The target is an ANTAR domain-containing protein from Mycobacterium avium complex.

Target sequence: MEAANSPLLDHGELVGVVHCVKEVSESSQLLAEVAREVERGDSWDPAELLHTLEAVSAVEASLYAQRQESLALENKQLMRAIETRDVIGQAKGVLMERFNIDAGGAFGLLTRLSQQTNTRVEQIARTLVETKRPPRSA

Starting nanobody, numbered sequentially along the chain: EVKLVESGGGLVQPGGSLRLSCAASGSISILILMGWYRQTPGKQRDLVADIIITSRLKYGDSVKGRFTISRDNTKNTVYLQMNSLKPEDTAVYYCYGDDLSLDEYWGQGTQVTVSS

Computed backbone of the complex, before any changes:
Amino acid sequence: MEAANSPLLDHGELVGVVHCVKEVSESSQLLAEVAREVERGDSWDPAELLHTLEAVSAVEASLYAQRQESLALENKQLMRAIETRDVIGQAKGVLMERFNIDAGGAFGLLTRLSQQTNTRVEQIARTLVETKRPPRSA
Amino acid sequence: EVKLVESGGGLVQPGGSLRLSCAASGSISILILMGWYRQTPGKQRDLVADIIITSRLKYGDSVKGRFTISRDNTKNTVYLQMNSLKPEDTAVYYCYGDDLSLDEYWGQGTQVTVSS
Repeated sequence: MEAANSPLLDHGELVGVVHCVKEVSESSQLLAEVAREVERGDSWDPAELLHTLEAVSAVEASLYAQRQESLALENKQLMRAIETRDVIGQAKGVLMERFNIDAGGAFGLLTRLSQQTNTRVEQIARTLVETKRPPRSA
Repeated sequence: EVKLVESGGGLVQPGGSLRLSCAASGSISILILMGWYRQTPGKQRDLVADIIITSRLKYGDSVKGRFTISRDNTKNTVYLQMNSLKPEDTAVYYCYGDDLSLDEYWGQGTQVTVSS
């Protein structure tokens, strides 16, 4: 979630920012209070309104920055998981071809080797994929 | 480095039996596959049998039903029980194996002679 910008003062942006913080308990209460004061037409200092809007903007900037960091971390974790799955799939192919076994047998072999070497399956798989040995002819 | 040492070869009459053994030793001895090839003079090495660490077996056509391969993973040792031996089984029998990097290792060979 991202709200870190001064454009809160753009005429369309104020409304958008209010909708974005709607589910944040304390920020929603602050925004609802501002809306009620504007609706009542109370005499209030424009500087105090600007200060309140700046406080909301700071909260939204913090929430957006935190969400962006969380999404970046999640994306990094997902990309690593995809890469790990890919290298395991390639290693299964190497074993299937080298030893003339099916995919289930190849995965069973990987897990057996992982257990015997006390090494993660993905590291076993990387070693096999990095090997440039030609297929056995007979 | 892995070293493969064969034993159990010799002279036997037709119809007889022999048991070959091959022990792997060295600083790294995890072998995915262990097995036996044989070679007669002037010919290429032929697969006799192999076995992977998960117990999948493979035999050459000419030895099916007569030979049995087995493996002791705790001792890194492969065995070949050869029954109903025929003169055409006469050859040098080589132990071989693949390690985790798929590098091949070969023993020095043991002579098996089947003769009346």

All structures and binding effects described here are computed rather than measured.

The first variant, p.Ile52Val + p.Ile53Thr, alters the binder's CDR2, where Ile52 rests on target Phe99 and Ile53 on target Arg112 and Gln116. Predicted binding deteriorates sharply versus the starting design, which remains the current lead. No reliable bound structure emerges. Both side chains shrink, so lost nonpolar contact is a plausible cause.

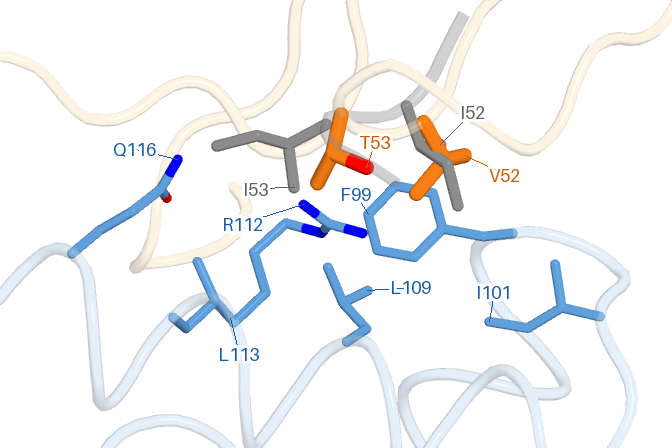
The mutations p.Ile52Val + p.Ile53Thr, with old side chains gray, new ones orange, and target Phe99, Ile101, Leu109, Arg112, Leu113 and Gln116 blue. Each close-up shows one of several predicted models, with close polar atoms joined by dashes; only those that persist from model to model count as bonds in the text.

In p.Ile30Phe + p.Asp98Gln, the original CDR1 isoleucine grazes target Leu113, Gln116 and Thr117, while the CDR3 aspartate touches target Phe99 and forms salt bridges with Arg98 and Arg136. There is reason to expect that the pair makes binding much weaker. The binder cannot be placed with confidence. Neutralizing a charge between two arginines is probably costly, although the phenylalanine may contribute.

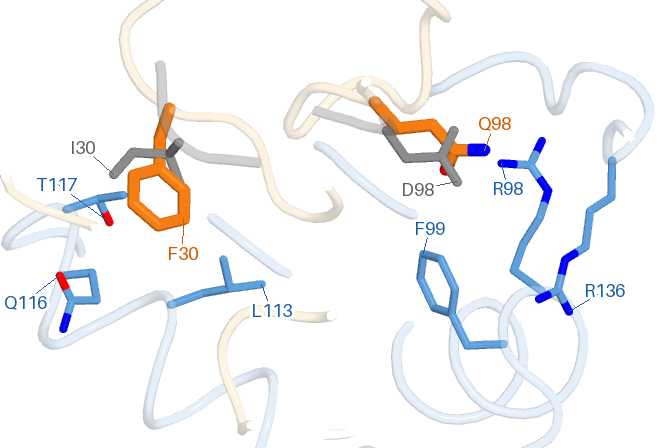
The mutations p.Ile30Phe + p.Asp98Gln with target Arg98, Phe99, Leu113, Gln116, Thr117 and Arg136.

The mutation p.Ile52Leu changes the branching of the CDR2 side chain lying against target Phe99. The model suggests that it leaves affinity higher than before, and this variant becomes the current lead. Leu52 keeps target Phe99 and also reaches Ile101. Better coverage of this hydrophobic patch seems to outweigh the contacts that binder Ser101 and Leu102 lose with target Thr131.

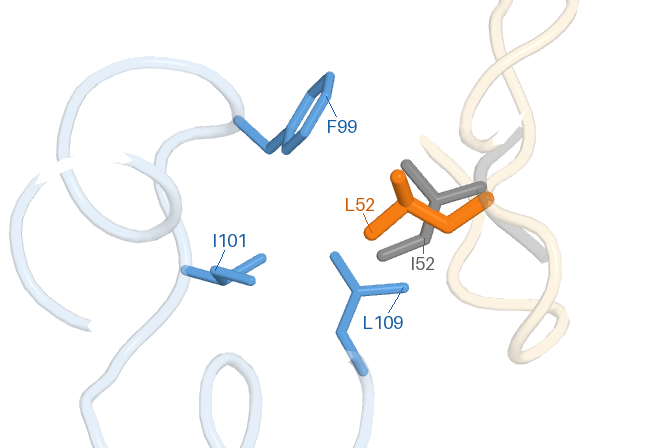
The mutation p.Ile52Leu with target Phe99, Ile101 and Leu109.

Next, p.Leu100Tyr replaces a CDR3 leucine that sits on target Leu113. It appears to impair predicted binding and is set aside. Tyr100 meets the same residue without finding new partners, while binder Leu52 gains target Leu109 and binder Ile53 loses target Leu113. In this setting, the ring may add bulk with little return.

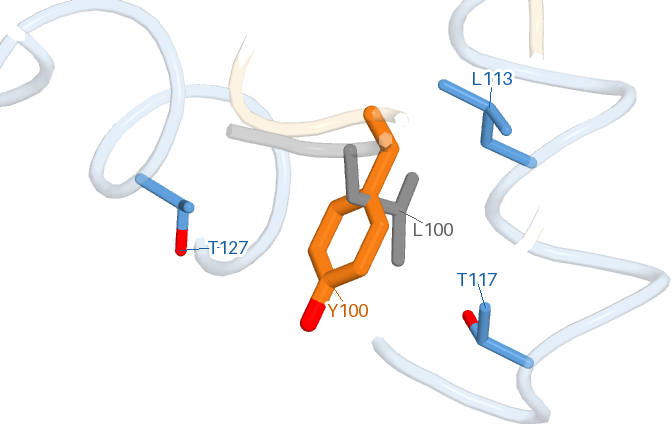
The mutation p.Leu100Tyr with target Leu113, Thr117 and Thr127.

The variant p.Arg56Tyr + p.Ser101Pro spans two loops. In CDR2, Arg56 hydrogen-bonds to the backbone of target Phe99 and touches Ile101; in CDR3, Ser101 only brushes target Thr127 and Thr131. Predicted binding improves over the current lead, and both mutations are kept. Tyr56 gives up the hydrogen bond but retains target Ile101, and Pro101 settles against target Thr131. Binder Tyr96, Leu100 and Trp106 gain contacts with target Arg136, Ile124 and Ala138, respectively. Proline may steady CDR3 in a useful shape, but its effect cannot be separated from the tyrosine's.

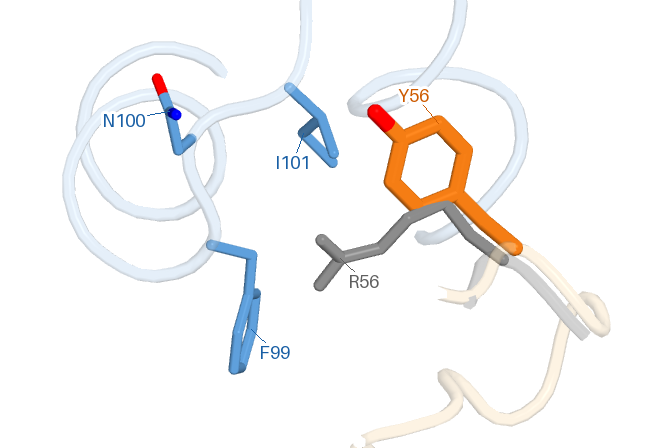
The mutation p.Arg56Tyr with target Phe99, Asn100 and Ile101.

Within CDR3, p.Tyr96Phe + p.Leu100Pro replaces a tyrosine hydrogen-bonded to target Arg136 and a leucine touching target Leu113 and Ile124. The combination is expected to make binding weaker. Lacking the hydroxyl, Phe96 scarcely reaches the arginine, and the compact Pro100 keeps only target Leu113. Either loss could explain the decline.

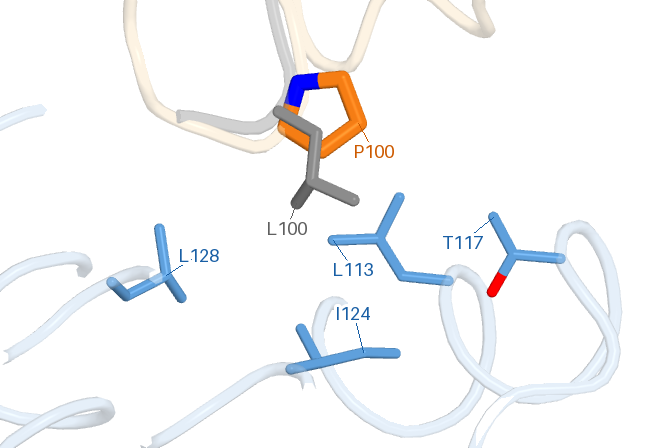
The mutation p.Leu100Pro with target Leu113, Thr117, Ile124 and Leu128.

The variant p.Thr54Ile + p.Leu100Tyr changes that same leucine along with a CDR2 threonine lying on target Leu109 and Arg112. The model suggests higher affinity than before, making this the current lead. Ile54 adds target Gly105 to the threonine's contacts. Tyr100 now spans target Leu113, Ile124, Thr127 and Leu128 and hydrogen-bonds to Thr127. Binder Tyr37 gains a hydrogen bond to target Arg136, while binder Glu104 loses its salt bridge to target Arg98. Because the tyrosine was unfavorable earlier, either the more hydrophobic Ile54 compensates for it or the changed surroundings, including binder Pro101, let it fit better.

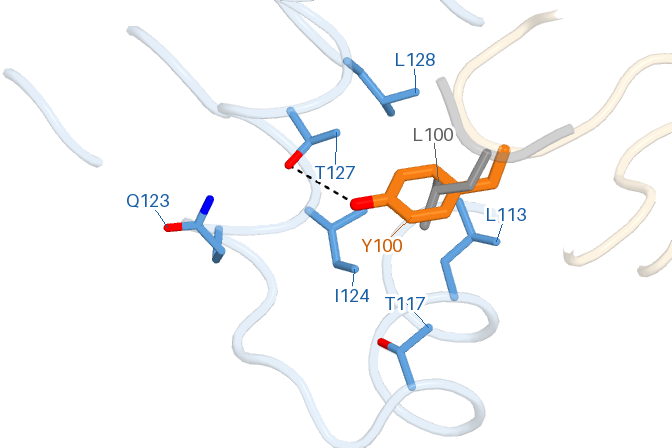
The mutation p.Leu100Tyr with target Leu113, Thr117, Gln123, Ile124, Thr127 and Leu128.

In p.Ile54Leu + p.Leu102Arg, the outgoing isoleucine touches target Gly105, Leu109 and Arg112. The CDR3 leucine nestles among target Arg98, Phe99, Leu128 and Arg133, its backbone hydrogen-bonded to Arg98. The pair appears to impair predicted binding severely. Arg102 retains none of that packing and makes only a backbone hydrogen bond to target Arg133, plausibly because positive charge suits this arginine-lined site poorly. Leu54 trades target Gly105 for Gly108, and binder Ile53, Tyr96 and Tyr100 all lose hydrogen bonds.

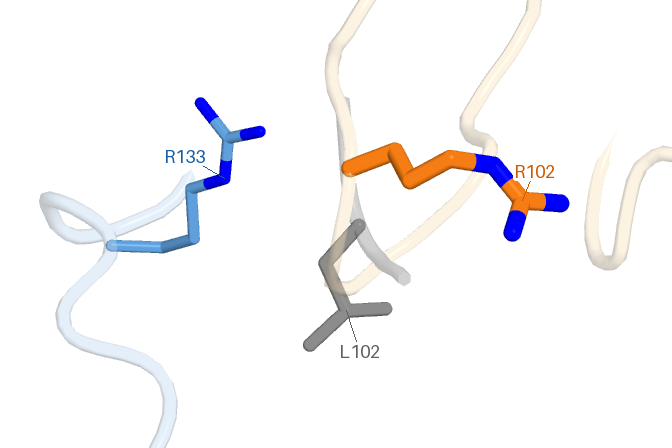
The mutation p.Leu102Arg near target Arg133, with the old binder laid onto the new pose.

The variant p.Tyr96Phe + p.Tyr100Asp replaces two CDR3 tyrosines, one against target Arg136 and Ala138, the other against target Leu113, Ile124, Thr127 and Leu128. Computed binding deteriorates greatly versus the current lead, and no dependable complex is found. Both hydrogen-bonding hydroxyls disappear, and aspartate would bring a charge onto a largely nonpolar surface, a likely penalty.

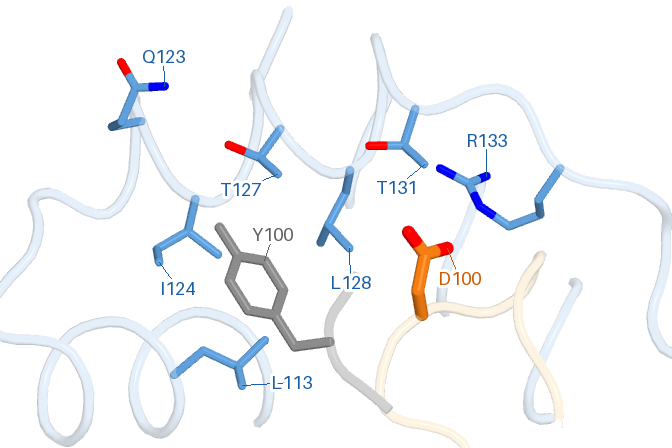
The mutation p.Tyr100Asp laid onto the earlier pose, near target Leu113, Ile124, Thr127 and Leu128.

On its own, p.Ile54Trp enlarges the CDR2 side chain that covers target Gly105, Leu109 and Arg112. There is reason to expect much weaker binding. Trp54 leaves target Gly105 and extends along the helix to Leu113 and Gln116, while binder Ile53 loses both its packing and its backbone hydrogen bond with target Arg112. The large ring touches more residues but apparently dislodges its neighbor.

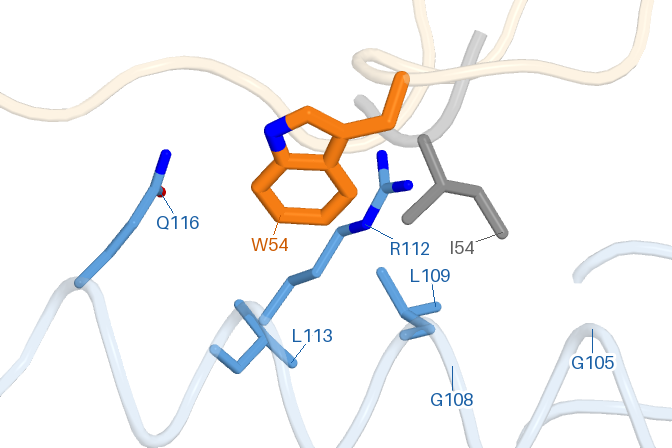
The mutation p.Ile54Trp with target Gly105, Gly108, Leu109, Arg112, Leu113 and Gln116.

With p.Leu52Met, an unbranched side chain replaces the CDR2 leucine on target Phe99 and Ile101. The model suggests that affinity stays about where it was, so the current lead keeps leucine. Met52 touches the same two residues, consistent with its similar size and hydrophobicity.

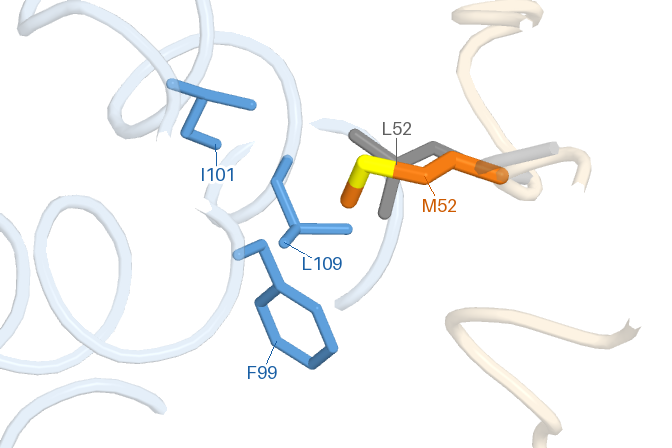
The mutation p.Leu52Met with target Phe99, Ile101 and Leu109.

Also in CDR2, p.Asp50Gly + p.Tyr56Phe changes an aspartate that just reaches target Arg136 and a tyrosine resting on target Ile101 and Gly105. The pair appears to impair modelled binding greatly, leaving the binder's placement uncertain. The old contacts do not readily explain so large an effect; glycine might loosen the loop, or the tyrosine hydroxyl might matter.

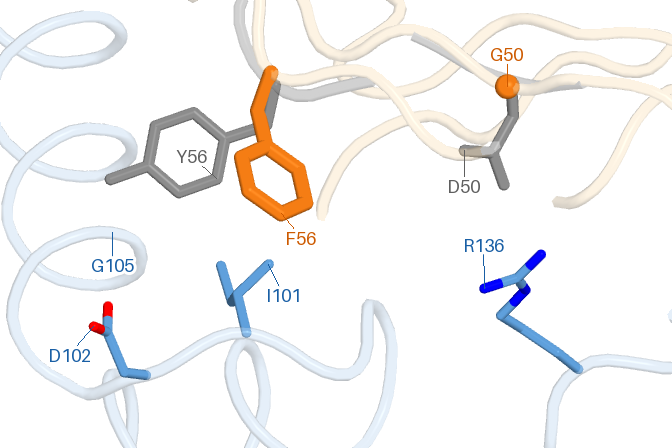
The mutations p.Asp50Gly + p.Tyr56Phe laid onto the earlier pose, with target Ile101, Asp102, Gly105 and Arg136.

The variant p.Leu33Trp + p.Leu102Val alters CDR1 and CDR3 leucines that both touch target Phe99, the latter also meeting Arg98, Leu128 and Arg133. Predicted binding falls far below that of the current lead, with no trustworthy bound arrangement. Tryptophan may crowd the phenylalanine, valine may leave a gap, or both.

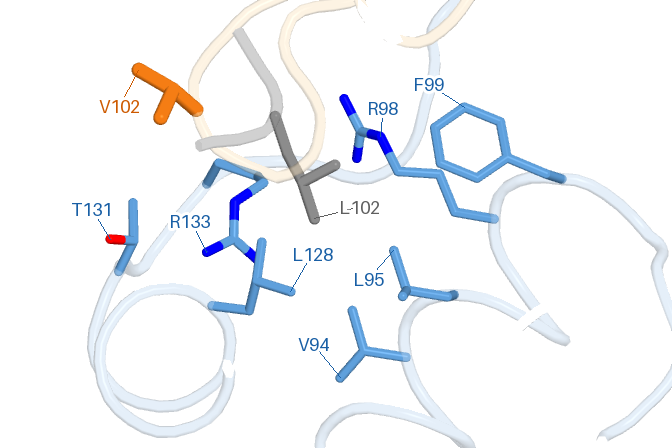
The mutation p.Leu102Val laid onto the earlier pose, near target Arg98, Phe99, Leu128 and Arg133.

In CDR3, p.Asp98Met + p.Pro101Asn replaces the aspartate bridging target Arg98 and Arg136 and a proline that now only skims target Thr127, Leu128, Thr131 and Arg133. Binding is expected to become far weaker, and the complex cannot be modelled reliably. As with glutamine at binder position 98, the negative charge is gone. This points to the salt bridges, although neither variant isolates them and losing proline may also relax the loop.

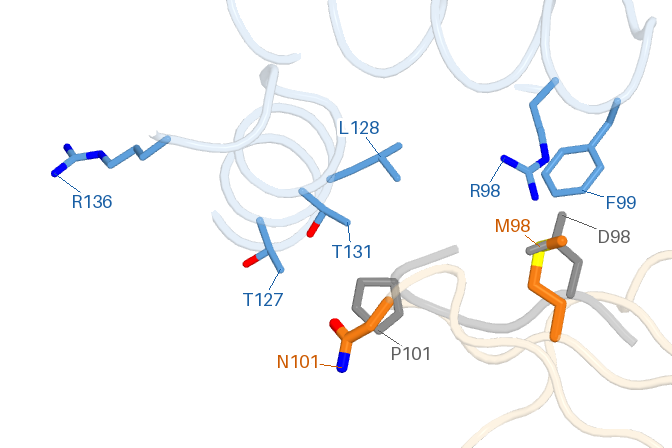
The mutations p.Asp98Met + p.Pro101Asn with target Arg98, Phe99, Thr127, Leu128, Thr131 and Arg136.

The mutation p.Ile53Pro affects a CDR2 residue that holds target Arg112 through packing and a backbone hydrogen bond. The model suggests that it leaves affinity lower than before. Pro53 touches target Leu109 and Arg112, but the hydrogen bond disappears, and binder Ile30 loses target Leu113. Proline's constrained ring probably shifts the backbone away from its bonding position.

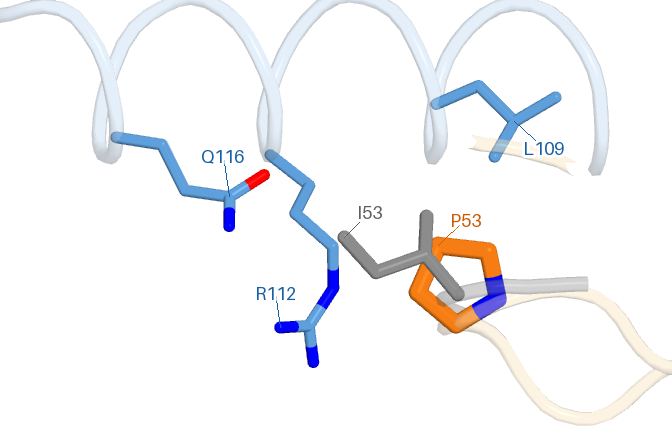
The mutation p.Ile53Pro with target Leu109, Arg112 and Gln116.

Next, p.Leu102Trp enlarges the CDR3 residue seated among target Arg98, Phe99, Leu128 and Arg133. It appears to have little effect on predicted binding and is not adopted. Trp102 leaves target Phe99, adds Val94, Leu95, Thr131 and Pro134, and hydrogen-bonds to the target backbone at Leu128 and Thr131. Binder Glu104 regains its salt bridge, but binder Tyr37 and Tyr96 lose their hydrogen bonds to target Arg136. The gains and losses seem to cancel.

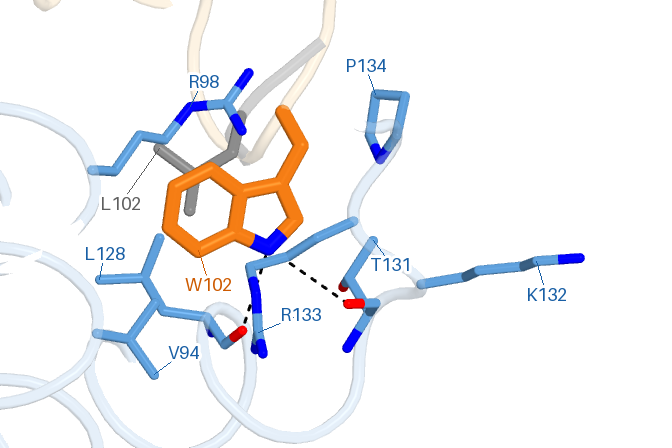
The mutation p.Leu102Trp near target Val94, Arg98, Leu128, Thr131, Arg133 and Pro134.

The CDR2 variant p.Ile54Phe + p.Lys58Leu replaces the isoleucine on target Gly105, Leu109 and Arg112 and a lysine hydrogen-bonded to the backbone of target Phe99. Predicted binding deteriorates steeply versus the current lead. Phe54 exchanges target Gly105 for Gly108, and Leu58 merely grazes target Asn100. Binder Asp50 gains a salt bridge to target Arg136, but this apparently cannot offset the hydrogen bonds lost at binder positions 53, 58 and 96.

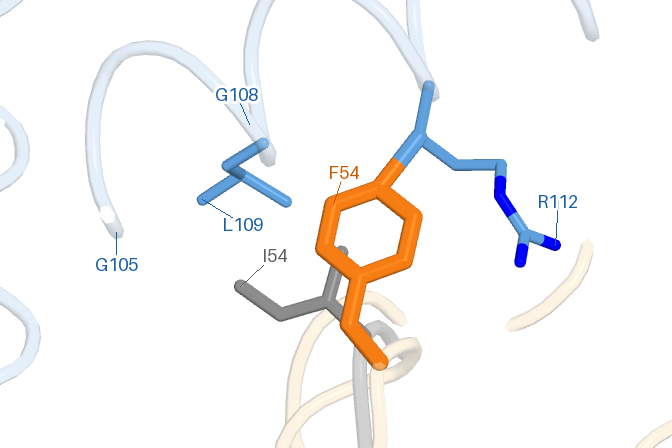
The mutation p.Ile54Phe with target Gly105, Gly108, Leu109 and Arg112.

The best design overall carries p.Ile52Leu + p.Thr54Ile + p.Arg56Tyr + p.Leu100Tyr + p.Ser101Pro. It has a confidently modelled interface and is predicted to bind far better than the starting nanobody.

Final sequence: EVKLVESGGGLVQPGGSLRLSCAASGSISILILMGWYRQTPGKQRDLVADILIISYLKYGDSVKGRFTISRDNTKNTVYLQMNSLKPEDTAVYYCYGDDYPLDEYWGQGTQVTVSS

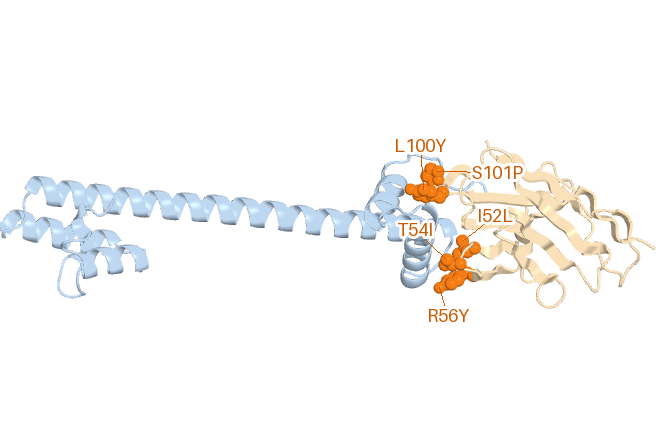
The final complex, with the target pale blue, the binder pale orange and the changed side chains as orange spheres.

Against this target, the predictions favor a binder that covers target Phe99, Ile101 and Leu109 with medium-sized hydrophobic side chains. Binder Ile32 and Leu33 do this together with leucine or methionine at 52 and isoleucine at 54, flanked by Tyr56. Leucine, phenylalanine and tryptophan at 54, and proline at 53, look best avoided: each accompanies weaker predicted binding and loss of the backbone hydrogen bond to target Arg112, although only tryptophan and proline are tested alone.

In the binder's CDR3, the predictions favor a negative charge at 98, between target Arg98 and Arg136, and a hydrogen-bonding tyrosine at 96. Binder position 102 suits a hydrophobic residue, with leucine and tryptophan about equal, and Tyr100 is favored in the company of Ile54, Tyr56 and Pro101. Variants that neutralize binder position 98 or put a charge at 100 or 102 all fare badly, though each carries a second mutation. Added bulk is unlikely to help when it costs neighboring residues their hydrogen bonds.